Side-chain substitutions in a nanobody against EIIAB-Man

The starting design was a 120-residue nanobody modelled against a largely helical site on EIIAB-Man from Bacillota. All structures and binding effects described here were predicted by computation, and none was measured. Residues are numbered sequentially along each chain, without an antibody numbering scheme.

Target sequence: MIGLLVTSHGDLCQGMMNSLAMIAGENHNVFVLKFDDYNNYKEELTKKLNELTSHYNGVLIFTDIMGGTPFNESYKYIRENNKSNIKIITGVNLPMIIEATLALSREENLNNLVNIAIEAGRDSINCVC

Starting nanobody: QVQLQESGGGLVQAGGSLRLSCAASGSIFRIYIMDWDRQAPGKQRELVATIFLNGDLYYADSVKGRFTISRDNAKNTVYLQMNSLKPEDTAVYYCNAFIATSSGEPDTYWGQGTQVTVSS

Predicted starting complex, target first:
């Protein structure tokens, strides 16, 4: 089973979780972690990822922007701990999370789940009219 | 095509210093991450230092206080200043970077490596 972590500057991740719940129902394999200046984000992220990797065979992390603190600290965690079962997708949008969540029941391969999420996210971006 | 070229390796006595350079060339739109990794014979490759797009830095515990990573954005070049070198720093040092090109998806590129040998 793969666990999903959505992590972002501010409440973006919580908003995405709320919208996911409206559209696809609650899923207990999807988690959030907010970055703000009031908490020790590195310690909270490390604790969260230690918990997730102990319970899940793979972890897919969604971050808001490439090169921001959520991405940088996630990359450091992966590199410091030589984790091969954690992947990061940057530039998260709601279609990515929806499709990744719906695929959890049938997809156990982390690289395949990454491709599902990226394809969904990119295919959903259109200019109409 | 993107190419990474390391330079500055060599033989040095323990306690000495070396400065490694990694120059990125080609159709570069944006460099998100530049890393220095190292691999000693018979060992796994390990991360030594990272510089991120926003200027944030990472150092492995084994090199903190002795190594400094820096960059010259105008030259797409990253440096690793290695001071107080120890025999256990002996390894092939690799530059790698996560780079967006003008025509493709971002990807990781590796240099060919430069040998650093620290004698006692």
């Amino acid at each position: 089973m793969i666990g999903l972590l959505v992590t972002s500057h501010g409440d973006l991740c919580q908003g995405m979780m709320n919208s996911l719940a409206m559209i696809a129902g609650e899923n207990h394999n999807v988690f959030v972690l907010k970055f703000d200046d009031y908490n020790n984000y590195k310690e909270e992220l490390t604790k969260k990822l230690n918990e997730l990797t102990s319970h899940y065979n793979g972890v897919l992390i969604f971050t808001d922007i490439m090169g921001g603190t959520p991405f940088n600290e996630s990359y450091k965690y992966i590199r410091e701990n030589n984790k091969s079962n954690i992947k990061i997708i940057t530039g998260v949008n709601l279609p990515m999370i929806i499709e990744a969540t719906l695929a959890l029941s049938r997809e156990e391969n982390l690289n395949n789940l990454v491709n599902i999420a990226i394809e969904a996210g990119r295919d959903s971006i259109n200019c109409v009219c | 095509q993107v190419q990474l070229q390391e330079s500055g390796g060599g033989l040095v006595q323990a306690g000495g210093s070396l400065r490694l350079s990694c120059a990125a060339s080609g159709s570069i739109f944006r460099i998100y991450i530049m890393d220095w990794d190292r691999q000693a014979p018979g060992k796994q490759r390990e991360l030594v230092a990272t510089i991120f797009l926003n200027g944030d830095l990472y150092y492995a515990d084994s090199v903190k206080g002795r190594f400094t990573i820096s960059r010259d954005n105008a030259k797409n070049t990253v440096y690793l200043q290695m001071n107080s070198l120890k025999p256990e720093d002996t390894a092939v040092y690799y530059c790698n970077a996560f780079i967006a090109t003008s025509s493709g998806e971002p990807d990781t590129y590796w240099g060919q490596g430069t040998q650093v040998t620290v004698s006692s």

From CDR1 of the binder, Ile33 lay against target Phe71 and Tyr75, while Asp35 engaged target Tyr75 and Arg79. That arginine also met the binder's framework residues Asp37 and Leu47. From CDR2, Phe52 rested on target Asn72, Tyr75 and Lys76, and Tyr58 on Lys76 and Glu80. Binder Asn54 hydrogen-bonded to target Asn72 and the Gly67 backbone, and binder Asp56 paired with Lys76 while lying near the like-charged Glu73. Binder Tyr32 and Phe98 touched Met66 in a target loop, and Glu105 of CDR3 formed a salt bridge with target Arg122. This design was the first incumbent, meaning the best so far, on which the next substitution was made.

1. In the Glu105Arg variant, predicted recognition of the target was about equal to that of the incumbent. The salt bridge with target Arg122 gave way to an arginine lying against another arginine. Reversing the charge of an important ion pair should be costly, so this pair probably contributed little. Glu105 was retained.

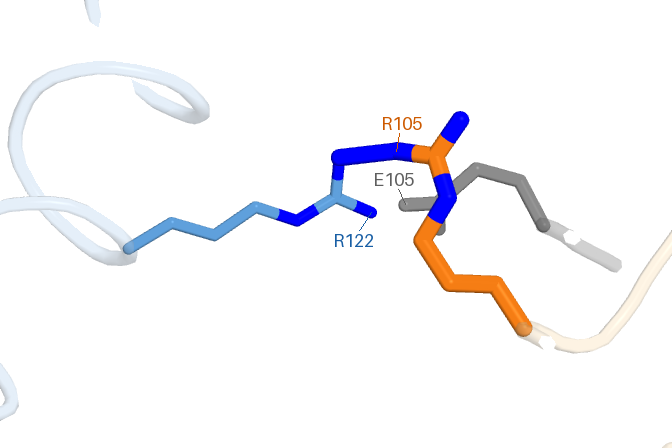
Glu105Arg is shown beside target Arg122, with the old side chain in gray, the new one in orange and the target residue in blue. Only one of the repeated predictions is pictured each time, with dashes for its possible hydrogen bonds; the description keeps to bonds found in a majority of the models.

2. Swapped into the incumbent, Glu105Thr did not appreciably alter predicted binding. The short, neutral threonine only grazed target Arg122 and could form no salt bridge. The result again suggested a dispensable ion pair, as is common where water competes for the charges, and the incumbent stood.

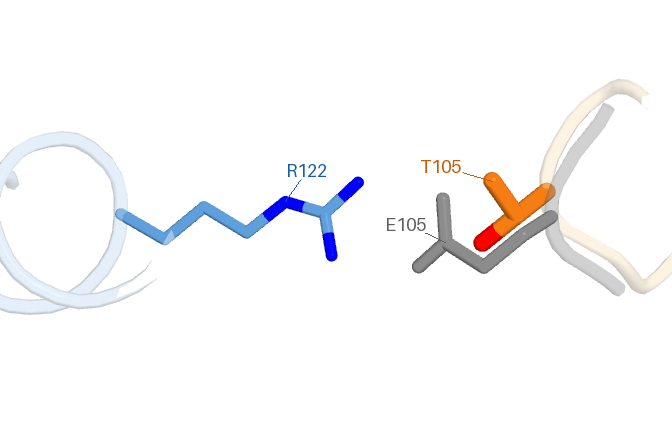
Glu105Thr is shown with target Arg122.

3. The Asp35Tyr variant was predicted to be a far weaker binder than the incumbent. Aspartate had touched and hydrogen-bonded to target Tyr75 while forming a salt bridge with Arg79. The variant could not be placed reliably on the target, so its contacts were unknown. Loss of the charge and crowding by a large ring were both plausible causes, and the substitution was discarded.

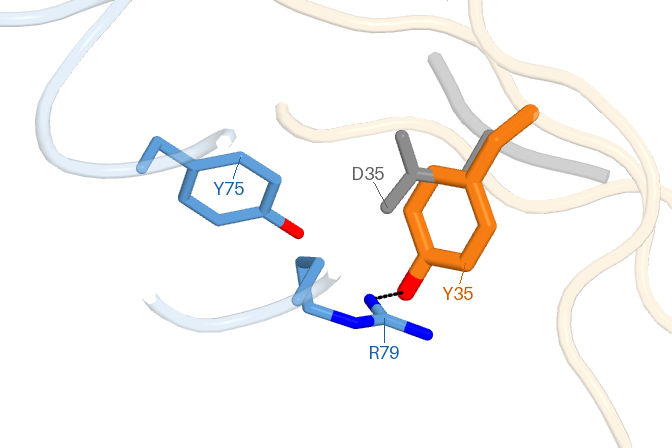
Asp35Tyr is shown with target Tyr75 and Arg79.

4. With Phe52Leu, computed recognition was poorer than in the incumbent. The phenyl ring had spread across target Asn72, Tyr75 and Lys76, whereas no dependable arrangement emerged for leucine. Since leucine is also hydrophobic, the position appeared to need the size or flat face of the ring. Phe52 stayed.

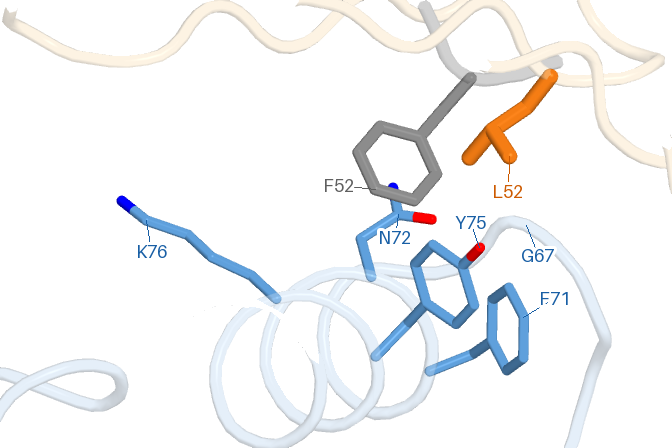
Phe52Leu is shown with target Gly67, Phe71, Asn72, Tyr75 and Lys76.

5. Introducing Tyr32Leu left modelled binding essentially unchanged. Leucine lay against target Met66 as tyrosine had, and the neighbouring binder residue Ile33 now touched that methionine too. A flexible, nonpolar methionine can adapt to aliphatic as well as aromatic partners, which may explain the tolerance. The substitution was not carried forward.

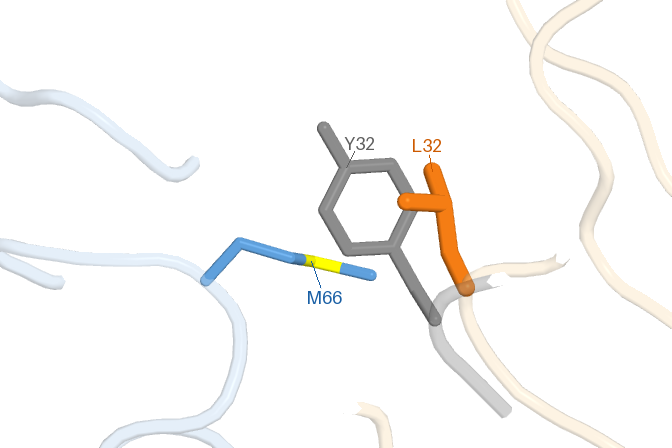
Tyr32Leu is shown with target Met66.

6. The Ile33Val variant was predicted to bind about as well as the incumbent. Valine, one carbon smaller but similarly branched, preserved the contacts with target Phe71 and Tyr75. The extra carbon of isoleucine therefore seemed to add little, and the incumbent remained in place.

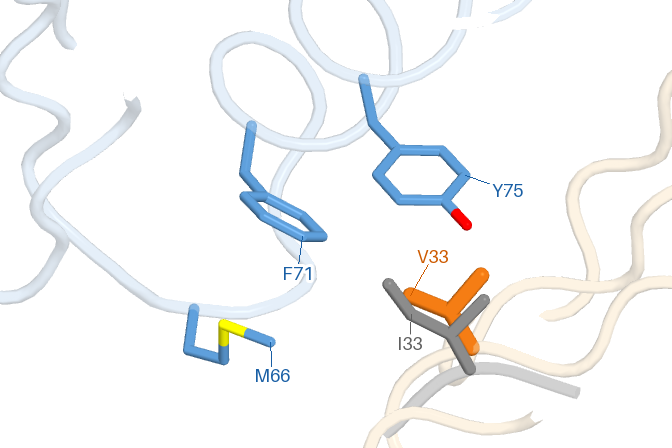
Ile33Val is shown with target Met66, Phe71 and Tyr75.

7. In the Phe52Arg design, predicted recognition was far poorer than in the incumbent. Where the ring had covered target Asn72, Tyr75 and Lys76, the position of arginine was uncertain. Like leucine, it lacked an aromatic ring, but it would also have brought positive charge close to Lys76, a possible reason for the larger penalty. It was rejected.

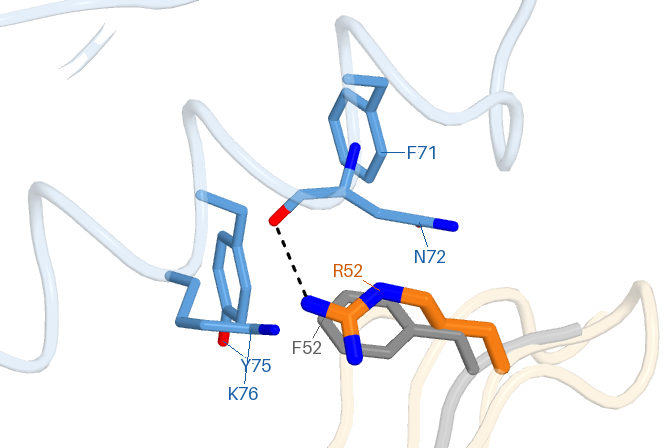
Phe52Arg is shown with target Phe71, Asn72, Tyr75 and Lys76.

8. Placed in the incumbent, Ile33Phe boosted predicted binding. Phenylalanine kept the contacts with target Phe71 and Tyr75 and also reached Met66, while the backbone of binder Leu57 gained a hydrogen bond to target Lys76. The larger ring probably covered this hydrophobic patch more fully than isoleucine or valine. This design became the incumbent.

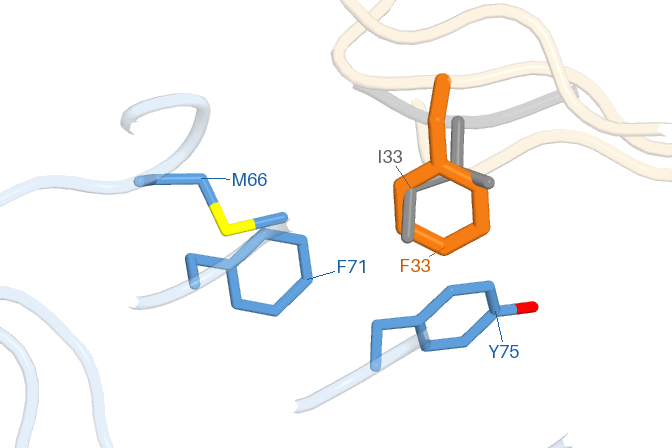
Ile33Phe is shown with target Met66, Phe71 and Tyr75.

9. Built from the new incumbent, the Phe33Asp variant was computed to be much the weaker binder. Phenylalanine had lain against target Met66, Phe71 and Tyr75, but aspartate yielded no trustworthy model of the complex. Burying a carboxylate among these side chains would strip away its water without supplying a countercharge, which likely explains why only the nonpolar residues were accepted here. Phe33 was kept.

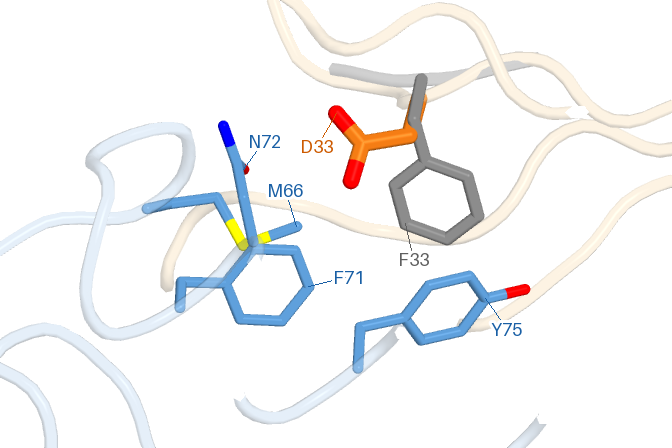
Phe33Asp is shown laid onto the earlier design's pose, with target Met66, Phe71, Asn72 and Tyr75.

10. With Tyr58Arg, modelled recognition fell far below that of the incumbent. Tyrosine had rested against target Lys76 and Glu80, and no contacts could be assigned with confidence to its replacement. Although arginine might in principle pair with Glu80, the loss of ring packing or repulsion from Lys76 may have mattered more. Tyr58 was retained.

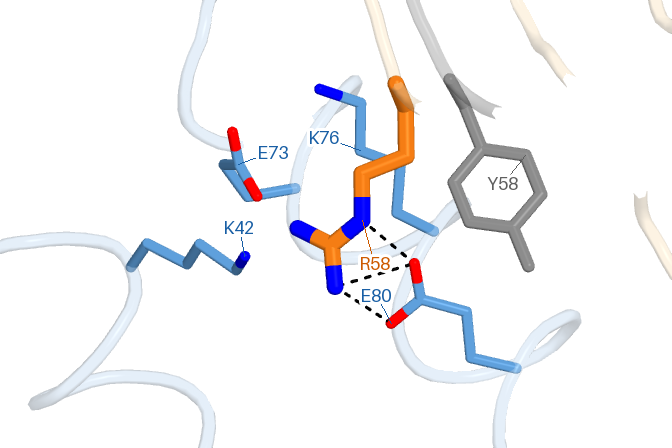
Tyr58Arg is shown with target Lys42, Glu73, Lys76 and Glu80.

11. Repeated in the incumbent that now carried Phe33, Phe52Leu severely impaired predicted binding. The ring that met target Asn72, Tyr75 and Lys76 was again removed, and again the variant had no reliable placement. Phe33 evidently could not make up for it, although the contacts did not explain why the penalty was larger this time. The incumbent was unchanged.

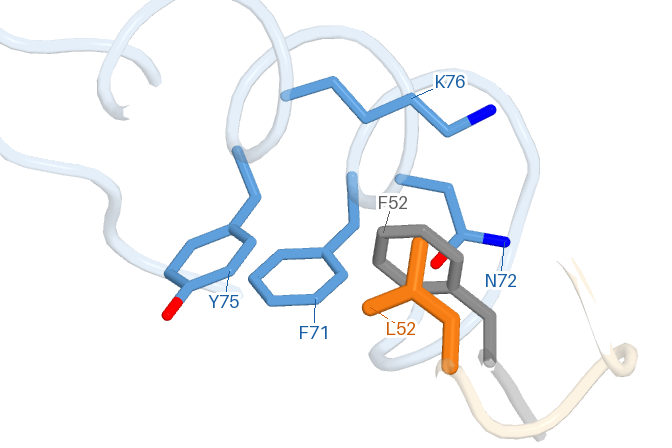
Phe52Leu is shown with target Phe71, Asn72, Tyr75 and Lys76.

12. The Asp35Gly variant was predicted to bind more weakly than the incumbent. Glycine made no lasting contact with the target, giving up the interactions with Tyr75 and Arg79, and the hydrogen bond from the binder's Leu57 backbone to target Lys76 also disappeared. Because glycine cannot crowd its neighbours, the result suggested that aspartate itself was useful, though added backbone flexibility could also have contributed. The design was set aside.

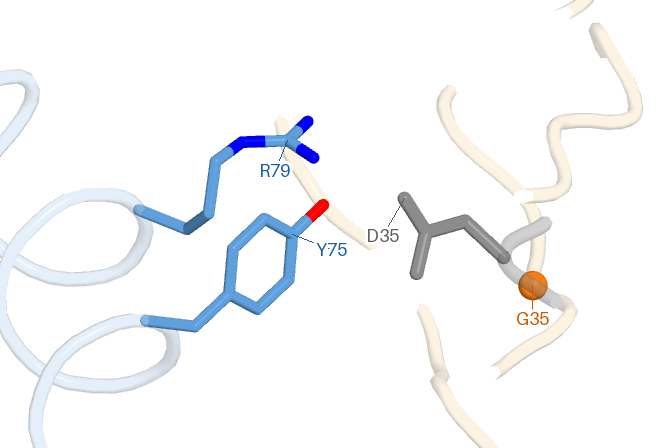
Asp35Gly is shown with target Tyr75 and Arg79.

13. In the Asp35Ser variant, computed recognition was poorer than in the incumbent. Despite its hydroxyl group, serine engaged neither target Tyr75 nor Arg79 consistently. This time the binder's Leu57 hydrogen bond was not lost, so the simplest explanation common to tyrosine, glycine and serine was the missing carboxylate. Asp35 stayed.

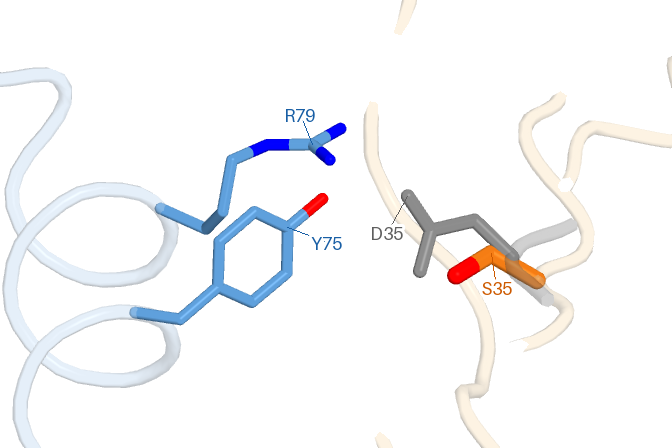
Asp35Ser is shown with target Tyr75 and Arg79.

14. Swapped into the incumbent, Tyr32Trp strengthened predicted binding. Both side chains lay against target Met66, so the gain involved no new partner. The broad indole ring may have covered the methionine better than either tyrosine or leucine. Trp32 was carried forward with Phe33 in the new incumbent.

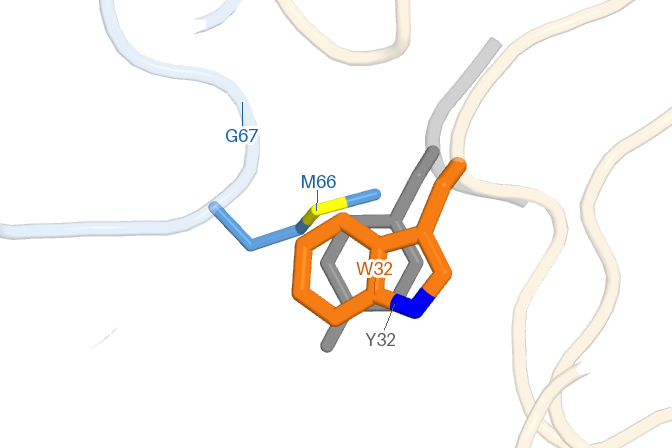
Tyr32Trp is shown with target Met66 and Gly67.

15. The Leu53Ile variant, built from that incumbent, was predicted to be the stronger binder. Leucine had made no persistent contact with the target, and isoleucine only brushed target Gly67, too little to explain the gain. Branching closer to the backbone might have steadied CDR2 between binder Phe52 and Asn54, but this was conjecture. The substitution was kept.

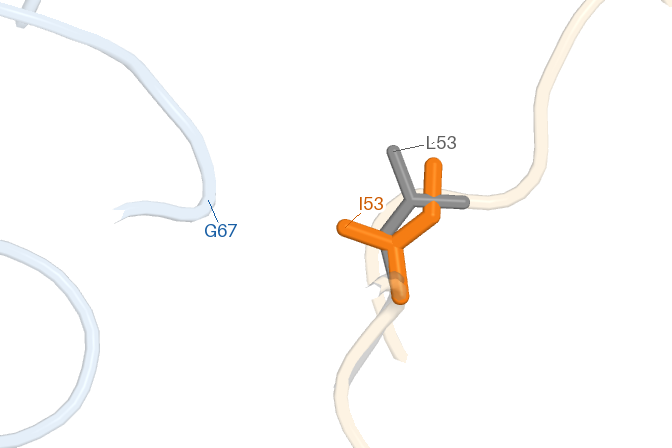
Leu53Ile is shown with target Gly67.

The best design thus combined Tyr32Trp, Ile33Phe and Leu53Ile. It was predicted to bind far better than the starting nanobody, although its interface was modelled with only moderate confidence.

Final nanobody: QVQLQESGGGLVQAGGSLRLSCAASGSIFRIWFMDWDRQAPGKQRELVATIFINGDLYYADSVKGRFTISRDNAKNTVYLQMNSLKPEDTAVYYCNAFIATSSGEPDTYWGQGTQVTVSS

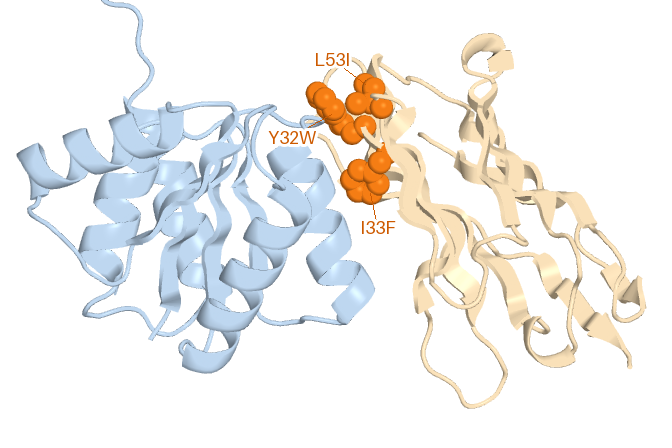
The whole final complex is shown with the target in pale blue, the binder in pale orange and the side chains that differ from the start as orange spheres.

Against this target, the predictions favored aromatic coverage of Met66 and the helical surface from Phe71 to Glu80. Of the residues tried in the binder, tryptophan did best at position 32, against Met66, and phenylalanine at position 33, where it spanned Met66, Phe71 and Tyr75. Smaller nonpolar residues were tolerated at both. The binder's Phe52, on target Phe71, Asn72, Tyr75 and Lys76, and its Tyr58, on Lys76 and Glu80, were best left as rings. Isoleucine was preferred to leucine at binder position 53, for reasons that remained unclear.

The predictions also favored keeping aspartate at binder position 35, facing target Tyr75 and Arg79, whereas the salt bridge from binder Glu105 could be given up at little apparent cost. Other contacting binder residues, including Asp37, Leu47, Asn54, Asp56 and Phe98, were never varied, so their importance was untested. The changes to avoid, by these predictions, were a negative charge at position 33, a bulky or small neutral residue at 35, leucine at 52, and arginine at 52 or 58 beside target Lys76.